How does an antibody grip a surface bristling with lysines, with acidic side chains scattered among them? Such groups are flexible and comfortable in water, so a binder that covers them must offer something in return. That is the problem posed by this largely helical site on our target, a transcription regulator AsnC/Lrp ligand binding domain-containing protein.

Here is the target: MVKSCILVNCKLLKTKKVVDLAKKQPGVKQVFPVHGRWDIAISTDDLDLKSIAEIGMTIYKAEGVEIVETLVGYPEG

And here is our starting antibody Fv: VH: QVQLVQSGAEVKKPGASVKVSCKASGYTFTDYSMHWVRQAPGQGLEWVGWIRPYSGNAFYAQKFRGRVTMTRDTSISTAYMELSRLRSDDTAVYYCARFFERNGISGEGFDPWGRGTLVTVSS VL: QAVLTQPPSVSGAPGQRVTISCTGSSSNIGADTEIHWYQQLPGTAPKLLIYENNKRPSGVPDRFSGSKSGTSASLAITGLQAEDEADYYCQSIDLNNKVEVFGGGTQLTVL

HC and LC mark the binder's heavy and light chain residues, and unlabelled residues belong to the target. Numbering runs sequentially along each chain. All structures and outcomes here come from computer prediction, not laboratory measurement.

## Round 1

We begin with glutamate in place of HC Asn103 and glycine in place of LC Lys98. The variant underperforms badly in silico. HC Asn103 only grazes the target's Glu63, whereas LC Lys98 hydrogen-bonds to the backbone of Lys23, Gln25 and Val28. Losing those bonds is a plausible cause, but the replacements come together and yield no reliable pose. The start remains our working design.

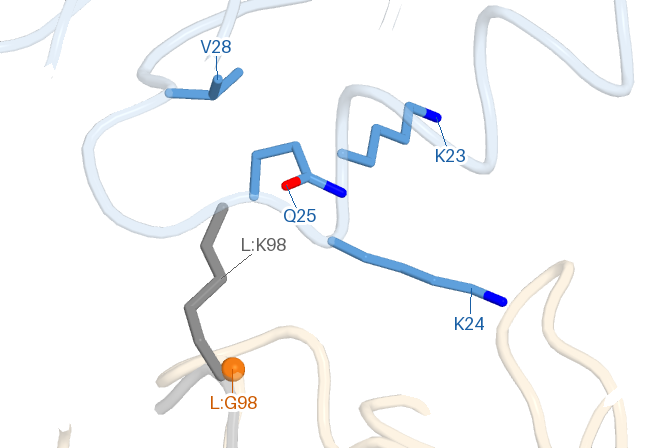
Glycine (orange) in place of LC Lys98 (gray), with target residues Lys23, Lys24, Gln25 and Val28 (blue). Each close-up shows one of several predicted models, with close polar atoms joined by dashes; the text goes by what most predictions agree on, which may be fewer bonds.

## Round 2

With tyrosine in place of HC Asn57, the modelled interface deteriorates sharply. The asparagine hydrogen-bonds to Glu54. The variant cannot be placed with confidence, so its contacts cannot tell us why tyrosine fares poorly in this background.

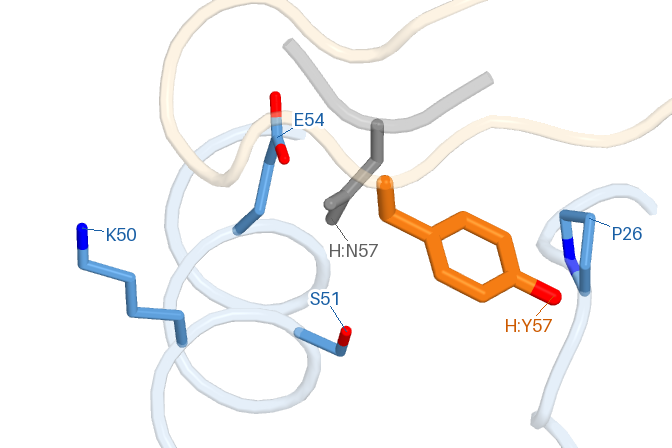
Tyrosine in place of HC Asn57, near Pro26, Lys50, Ser51 and Glu54.

## Round 3

Next come leucine in place of HC Arg52 and asparagine in place of HC Ser55. The pair underperforms heavily in silico. The arginine hydrogen-bonds to Gln25 and forms a salt bridge with Glu54, while the serine bonds to Glu54 and Lys50. No dependable pose emerges, but disruption around Glu54 is a reasonable suspect.

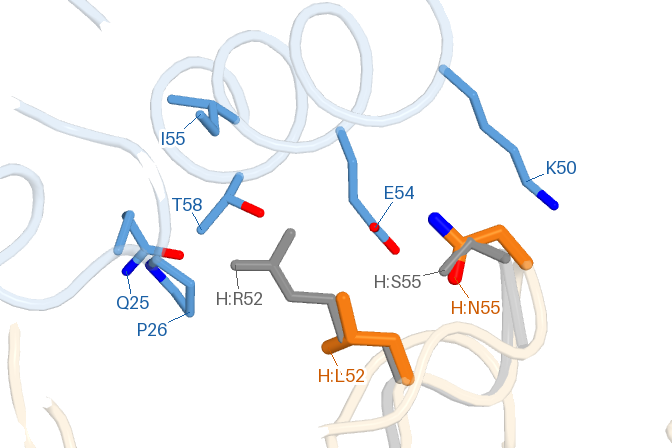
Leucine and asparagine in place of HC Arg52 and HC Ser55, near Gln25, Lys50 and Glu54.

## Round 4

Put serine in place of HC Asp31 and phenylalanine in place of LC Asp32, and the modelled interface deteriorates greatly. The HC aspartate pairs with Lys61, the LC aspartate with Lys16 and Lys23. Both charges vanish and the docking becomes uncertain, so we cannot apportion blame.

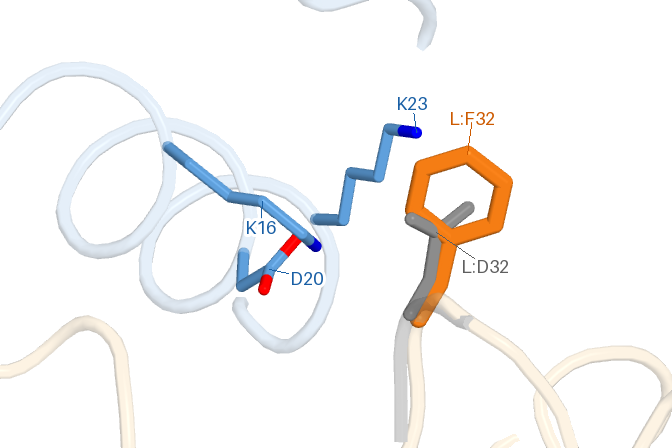
Phenylalanine in place of LC Asp32, near Lys16, Asp20 and Lys23.

## Round 5

Now we have tyrosine in place of LC Asp32, alone. It underperforms by a wide margin in silico and finds no convincing pose. Tyrosine can hydrogen-bond, but that is probably poor compensation for the salt bridges to Lys16 and Lys23.

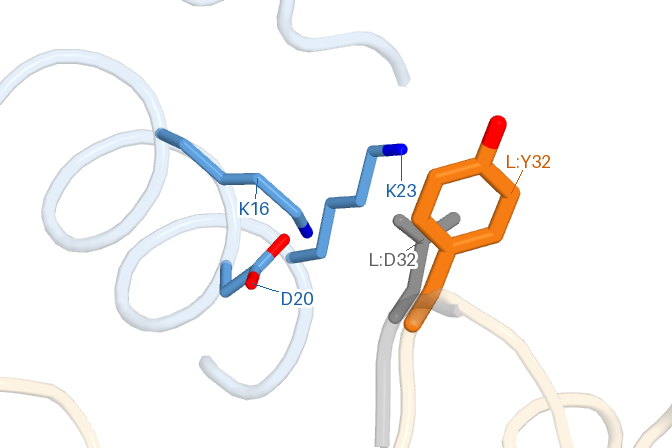
Tyrosine in place of LC Asp32, near Lys16, Asp20 and Lys23.

## Round 6

This round combines proline in place of HC Asp31 with tyrosine in place of HC Ser55. The modelled interface deteriorates severely. Proline cannot pair with Lys61, and tyrosine may crowd the serine's spot against Lys50 and Glu54. Without a trustworthy pose, either explanation remains open.

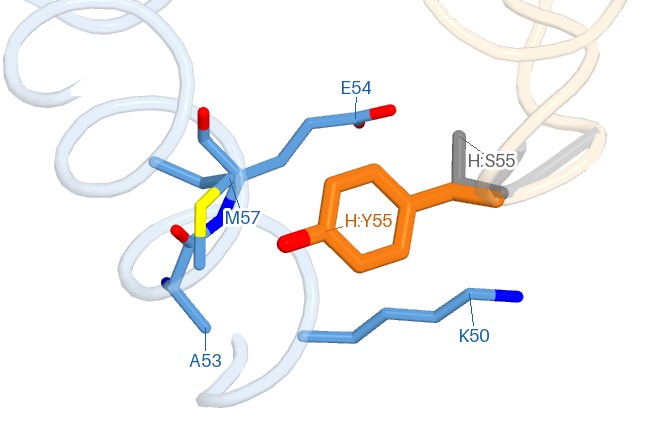
Tyrosine in place of HC Ser55, near Lys50, Ala53, Glu54 and Met57.

## Round 7

Leucine in place of LC Asp32 underperforms greatly in silico, leaving the docking unresolved. Leucine is closer to aspartate in size than the aromatics are, which suggests that losing the partner for Lys16 and Lys23 matters more than added bulk.

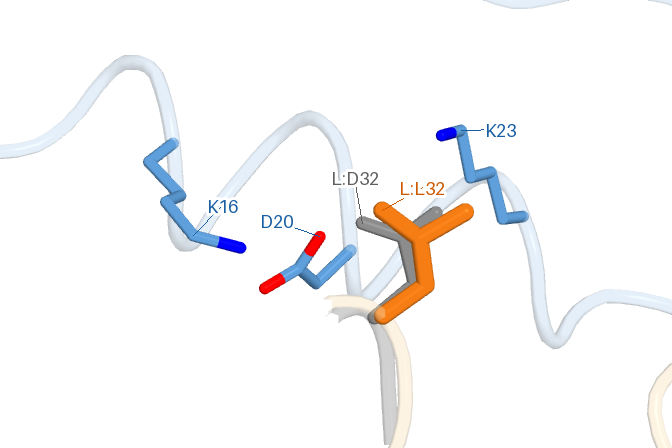
Leucine in place of LC Asp32, near Lys16, Asp20 and Lys23.

## Round 8

With glutamine in place of LC Ile93, the modelled interface deteriorates steeply. Isoleucine rests against Lys24, and remember that lysine has a long hydrocarbon stem. A polar amide may suit that stem less well, though we have no reliable pose to check.

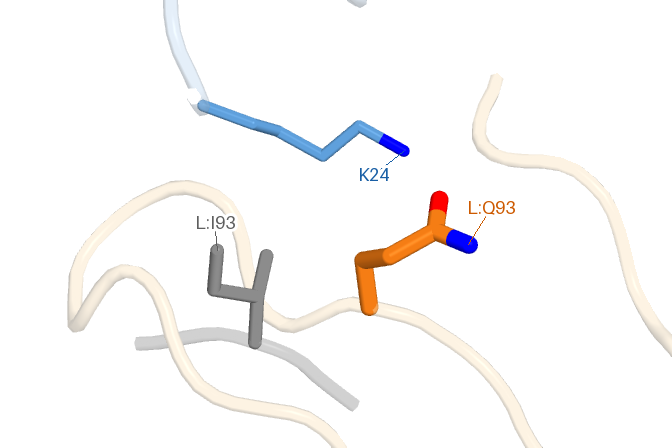
Glutamine in place of LC Ile93, near Lys24.

## Round 9

Threonine in place of HC Ala58 outperforms the start in silico and joins the working design. Neither side chain steadily touches the target. Elsewhere, LC Glu34 gains a salt bridge to Lys24, HC Asn57 settles against Glu54 and LC Lys98 against Gln25, while some HC contacts with Glu54, Lys50 and Lys17 lapse. The effect looks indirect, perhaps through the branched threonine adjusting its loop.

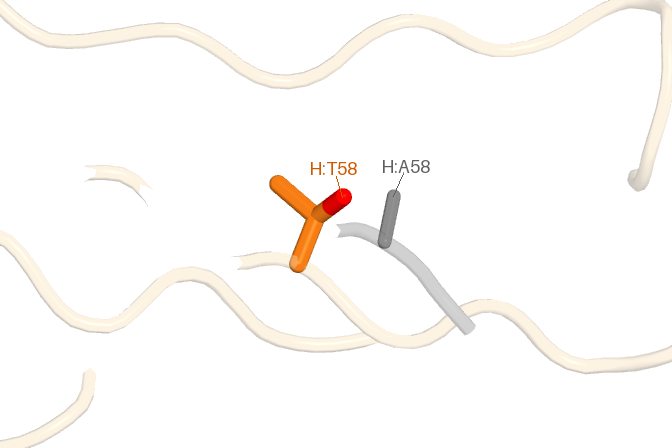
Threonine in place of HC Ala58, with no target residue close enough to draw.

## Round 10

With aspartate in place of HC Phe99, the modelled interface holds about level, and the working design stays. Neither residue has a lasting target contact. HC Arg52 gains packing with Thr58 and HC Glu108 pairs with Lys24, possibly offsetting lost hydrogen bonds to the backbone of Glu63 and Val28.

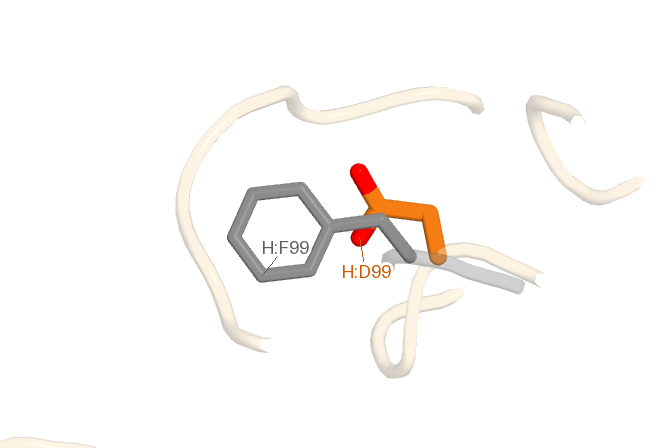
Aspartate in place of HC Phe99, with no target residue nearby.

## Round 11

Now take asparagine in place of HC Phe100 and glycine in place of HC Glu108. The modelled interface improves, and both carry forward. Neither position steadily contacts the target, before or after. HC Asn103 trades a backbone bond with Glu63 for packing against Lys61, HC Ile105 meets Ala62, and LC Ala31 bonds to Lys16, although LC Glu34 loses Lys24. The third HC binding loop may be rearranging, but we cannot credit either replacement alone.

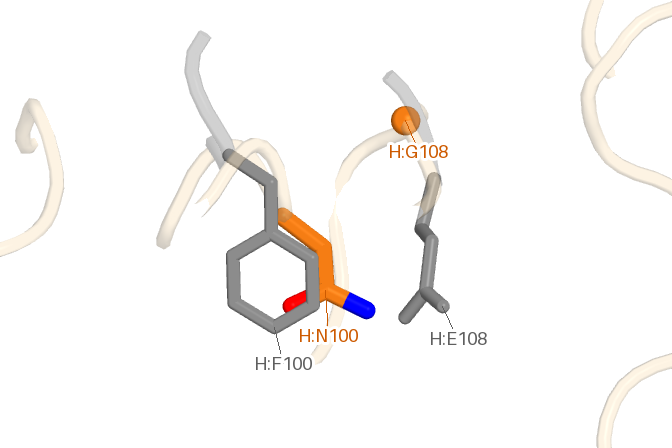
Asparagine and glycine in place of HC Phe100 and HC Glu108, with no target residue nearby.

## Round 12

Aspartate in place of LC Lys98 underperforms drastically in silico, with no credible pose. The lysine lies along Lys24, Gln25 and Pro26 and donates a hydrogen bond to the Lys23 backbone. Aspartate, like the earlier glycine, lacks both that reach and a side-chain donor, which probably explains the loss.

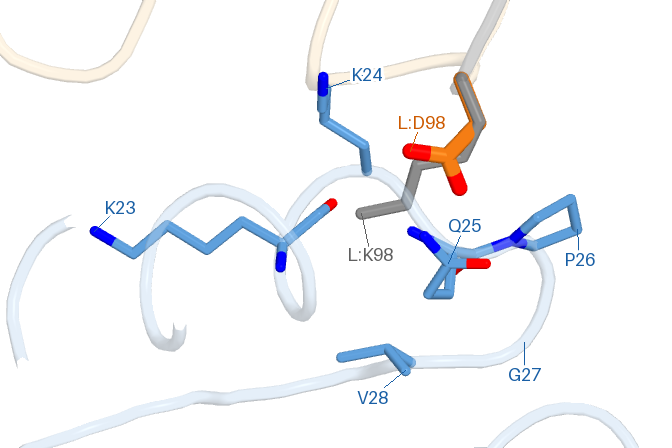
Aspartate in place of LC Lys98, beside the target from Lys23 to Val28.

## Round 13

Tyrosine in place of HC Asn57 outperforms the working design in silico and is kept. Asparagine here simply leans on Glu54. Tyrosine retains that packing, extends it to Ser51 and hydrogen-bonds to Ser51 as well, a likely source of the gain. Notice that this same replacement fares badly in round 2. The intervening HC replacements presumably create a setting that accommodates the ring.

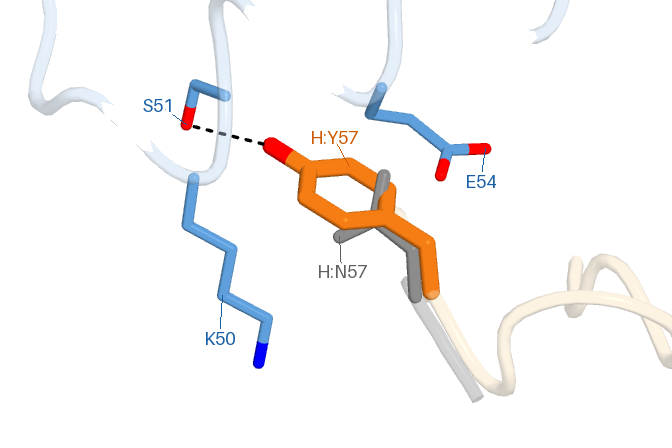
Tyrosine in place of HC Asn57, near Lys50, Ser51 and Glu54.

## Round 14

With threonine in place of LC Asp32 and asparagine in place of LC Glu52, the modelled interface deteriorates sharply. The two acids form salt bridges with Lys23 and Lys17, respectively. Threonine merely brushes Asp20, and asparagine makes no stable contact. Polarity without charge seems insufficient, though the two effects are not separated.

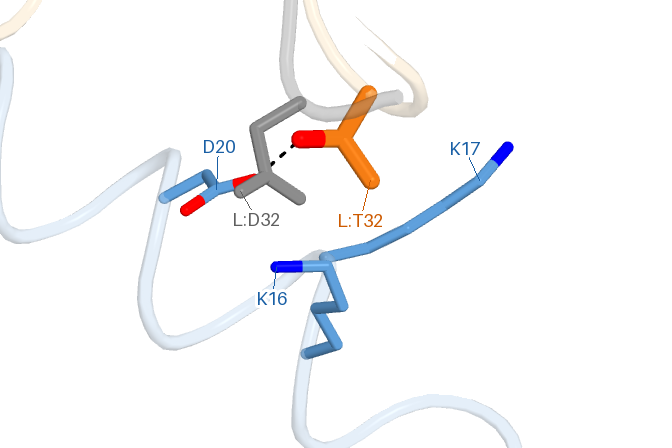
Threonine in place of LC Asp32, near Lys16, Lys17 and Asp20.

## Round 15

Threonine in place of HC Arg52 underperforms severely in silico, and its placement is uncertain. Arginine pairs with Glu54, hydrogen-bonds to Gln25 and Thr58, and lies against Thr58. Neither threonine nor the earlier leucine offers the length or charge this network appears to need.

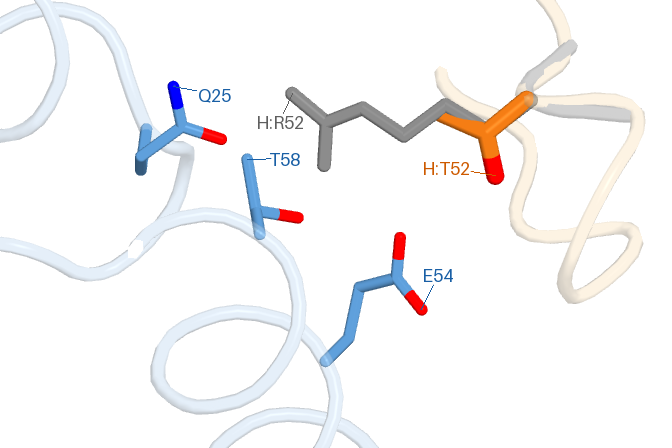
Threonine in place of HC Arg52, near Gln25, Glu54 and Thr58.

## Round 16

Put isoleucine in place of HC Phe59, and the modelled interface deteriorates greatly. Both side chains touch Pro26, but HC Tyr57 loses Ser51 and HC Arg52 shifts its packing from Thr58 to Glu54. New contacts with Lys50 and Lys61 apparently do not compensate. A flat ring against proline may position the loop better than a branched chain does.

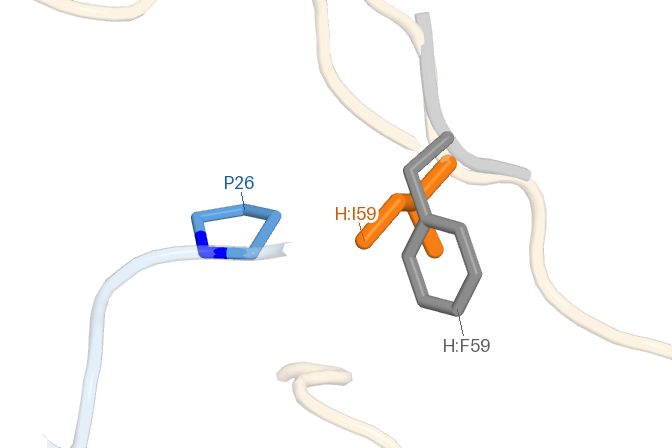
Isoleucine in place of HC Phe59, near Pro26.

## What the target asks for

The best design overall comes from round 13: VH: QVQLVQSGAEVKKPGASVKVSCKASGYTFTDYSMHWVRQAPGQGLEWVGWIRPYSGYTFYAQKFRGRVTMTRDTSISTAYMELSRLRSDDTAVYYCARFNERNGISGGGFDPWGRGTLVTVSS VL: QAVLTQPPSVSGAPGQRVTISCTGSSSNIGADTEIHWYQQLPGTAPKLLIYENNKRPSGVPDRFSGSKSGTSASLAITGLQAEDEADYYCQSIDLNNKVEVFGGGTQLTVL

It carries HC Tyr57, HC Thr58, HC Asn100 and HC Gly108. It far outperforms the start in silico, although its predicted interface is only moderately confident.

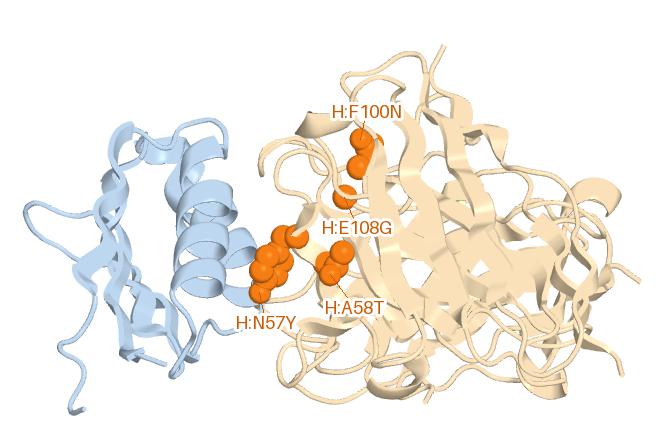
The final complex, with the target pale blue, the binder pale orange and side chains differing from the start as orange spheres.

On the HC, the predictions favor a long, positive arginine at 52 facing Glu54, and an aromatic ring at 59 against Pro26. They favor tyrosine at HC 57 reaching Ser51, provided the indirect replacements at HC 58, 100 and 108 are already present. A small hydrogen-bonding serine at HC 55 seems worth keeping, though it is never varied alone.

On the LC, they favor aspartate at 32 facing Lys23, hydrophobic isoleucine at 93 against Lys24, and lysine at 98 reaching the target's backbone, probably with an acid at LC 52 for Lys17. They argue against neutralizing those acids, shortening the long basic side chains, making LC 93 polar or giving up the ring at HC 59.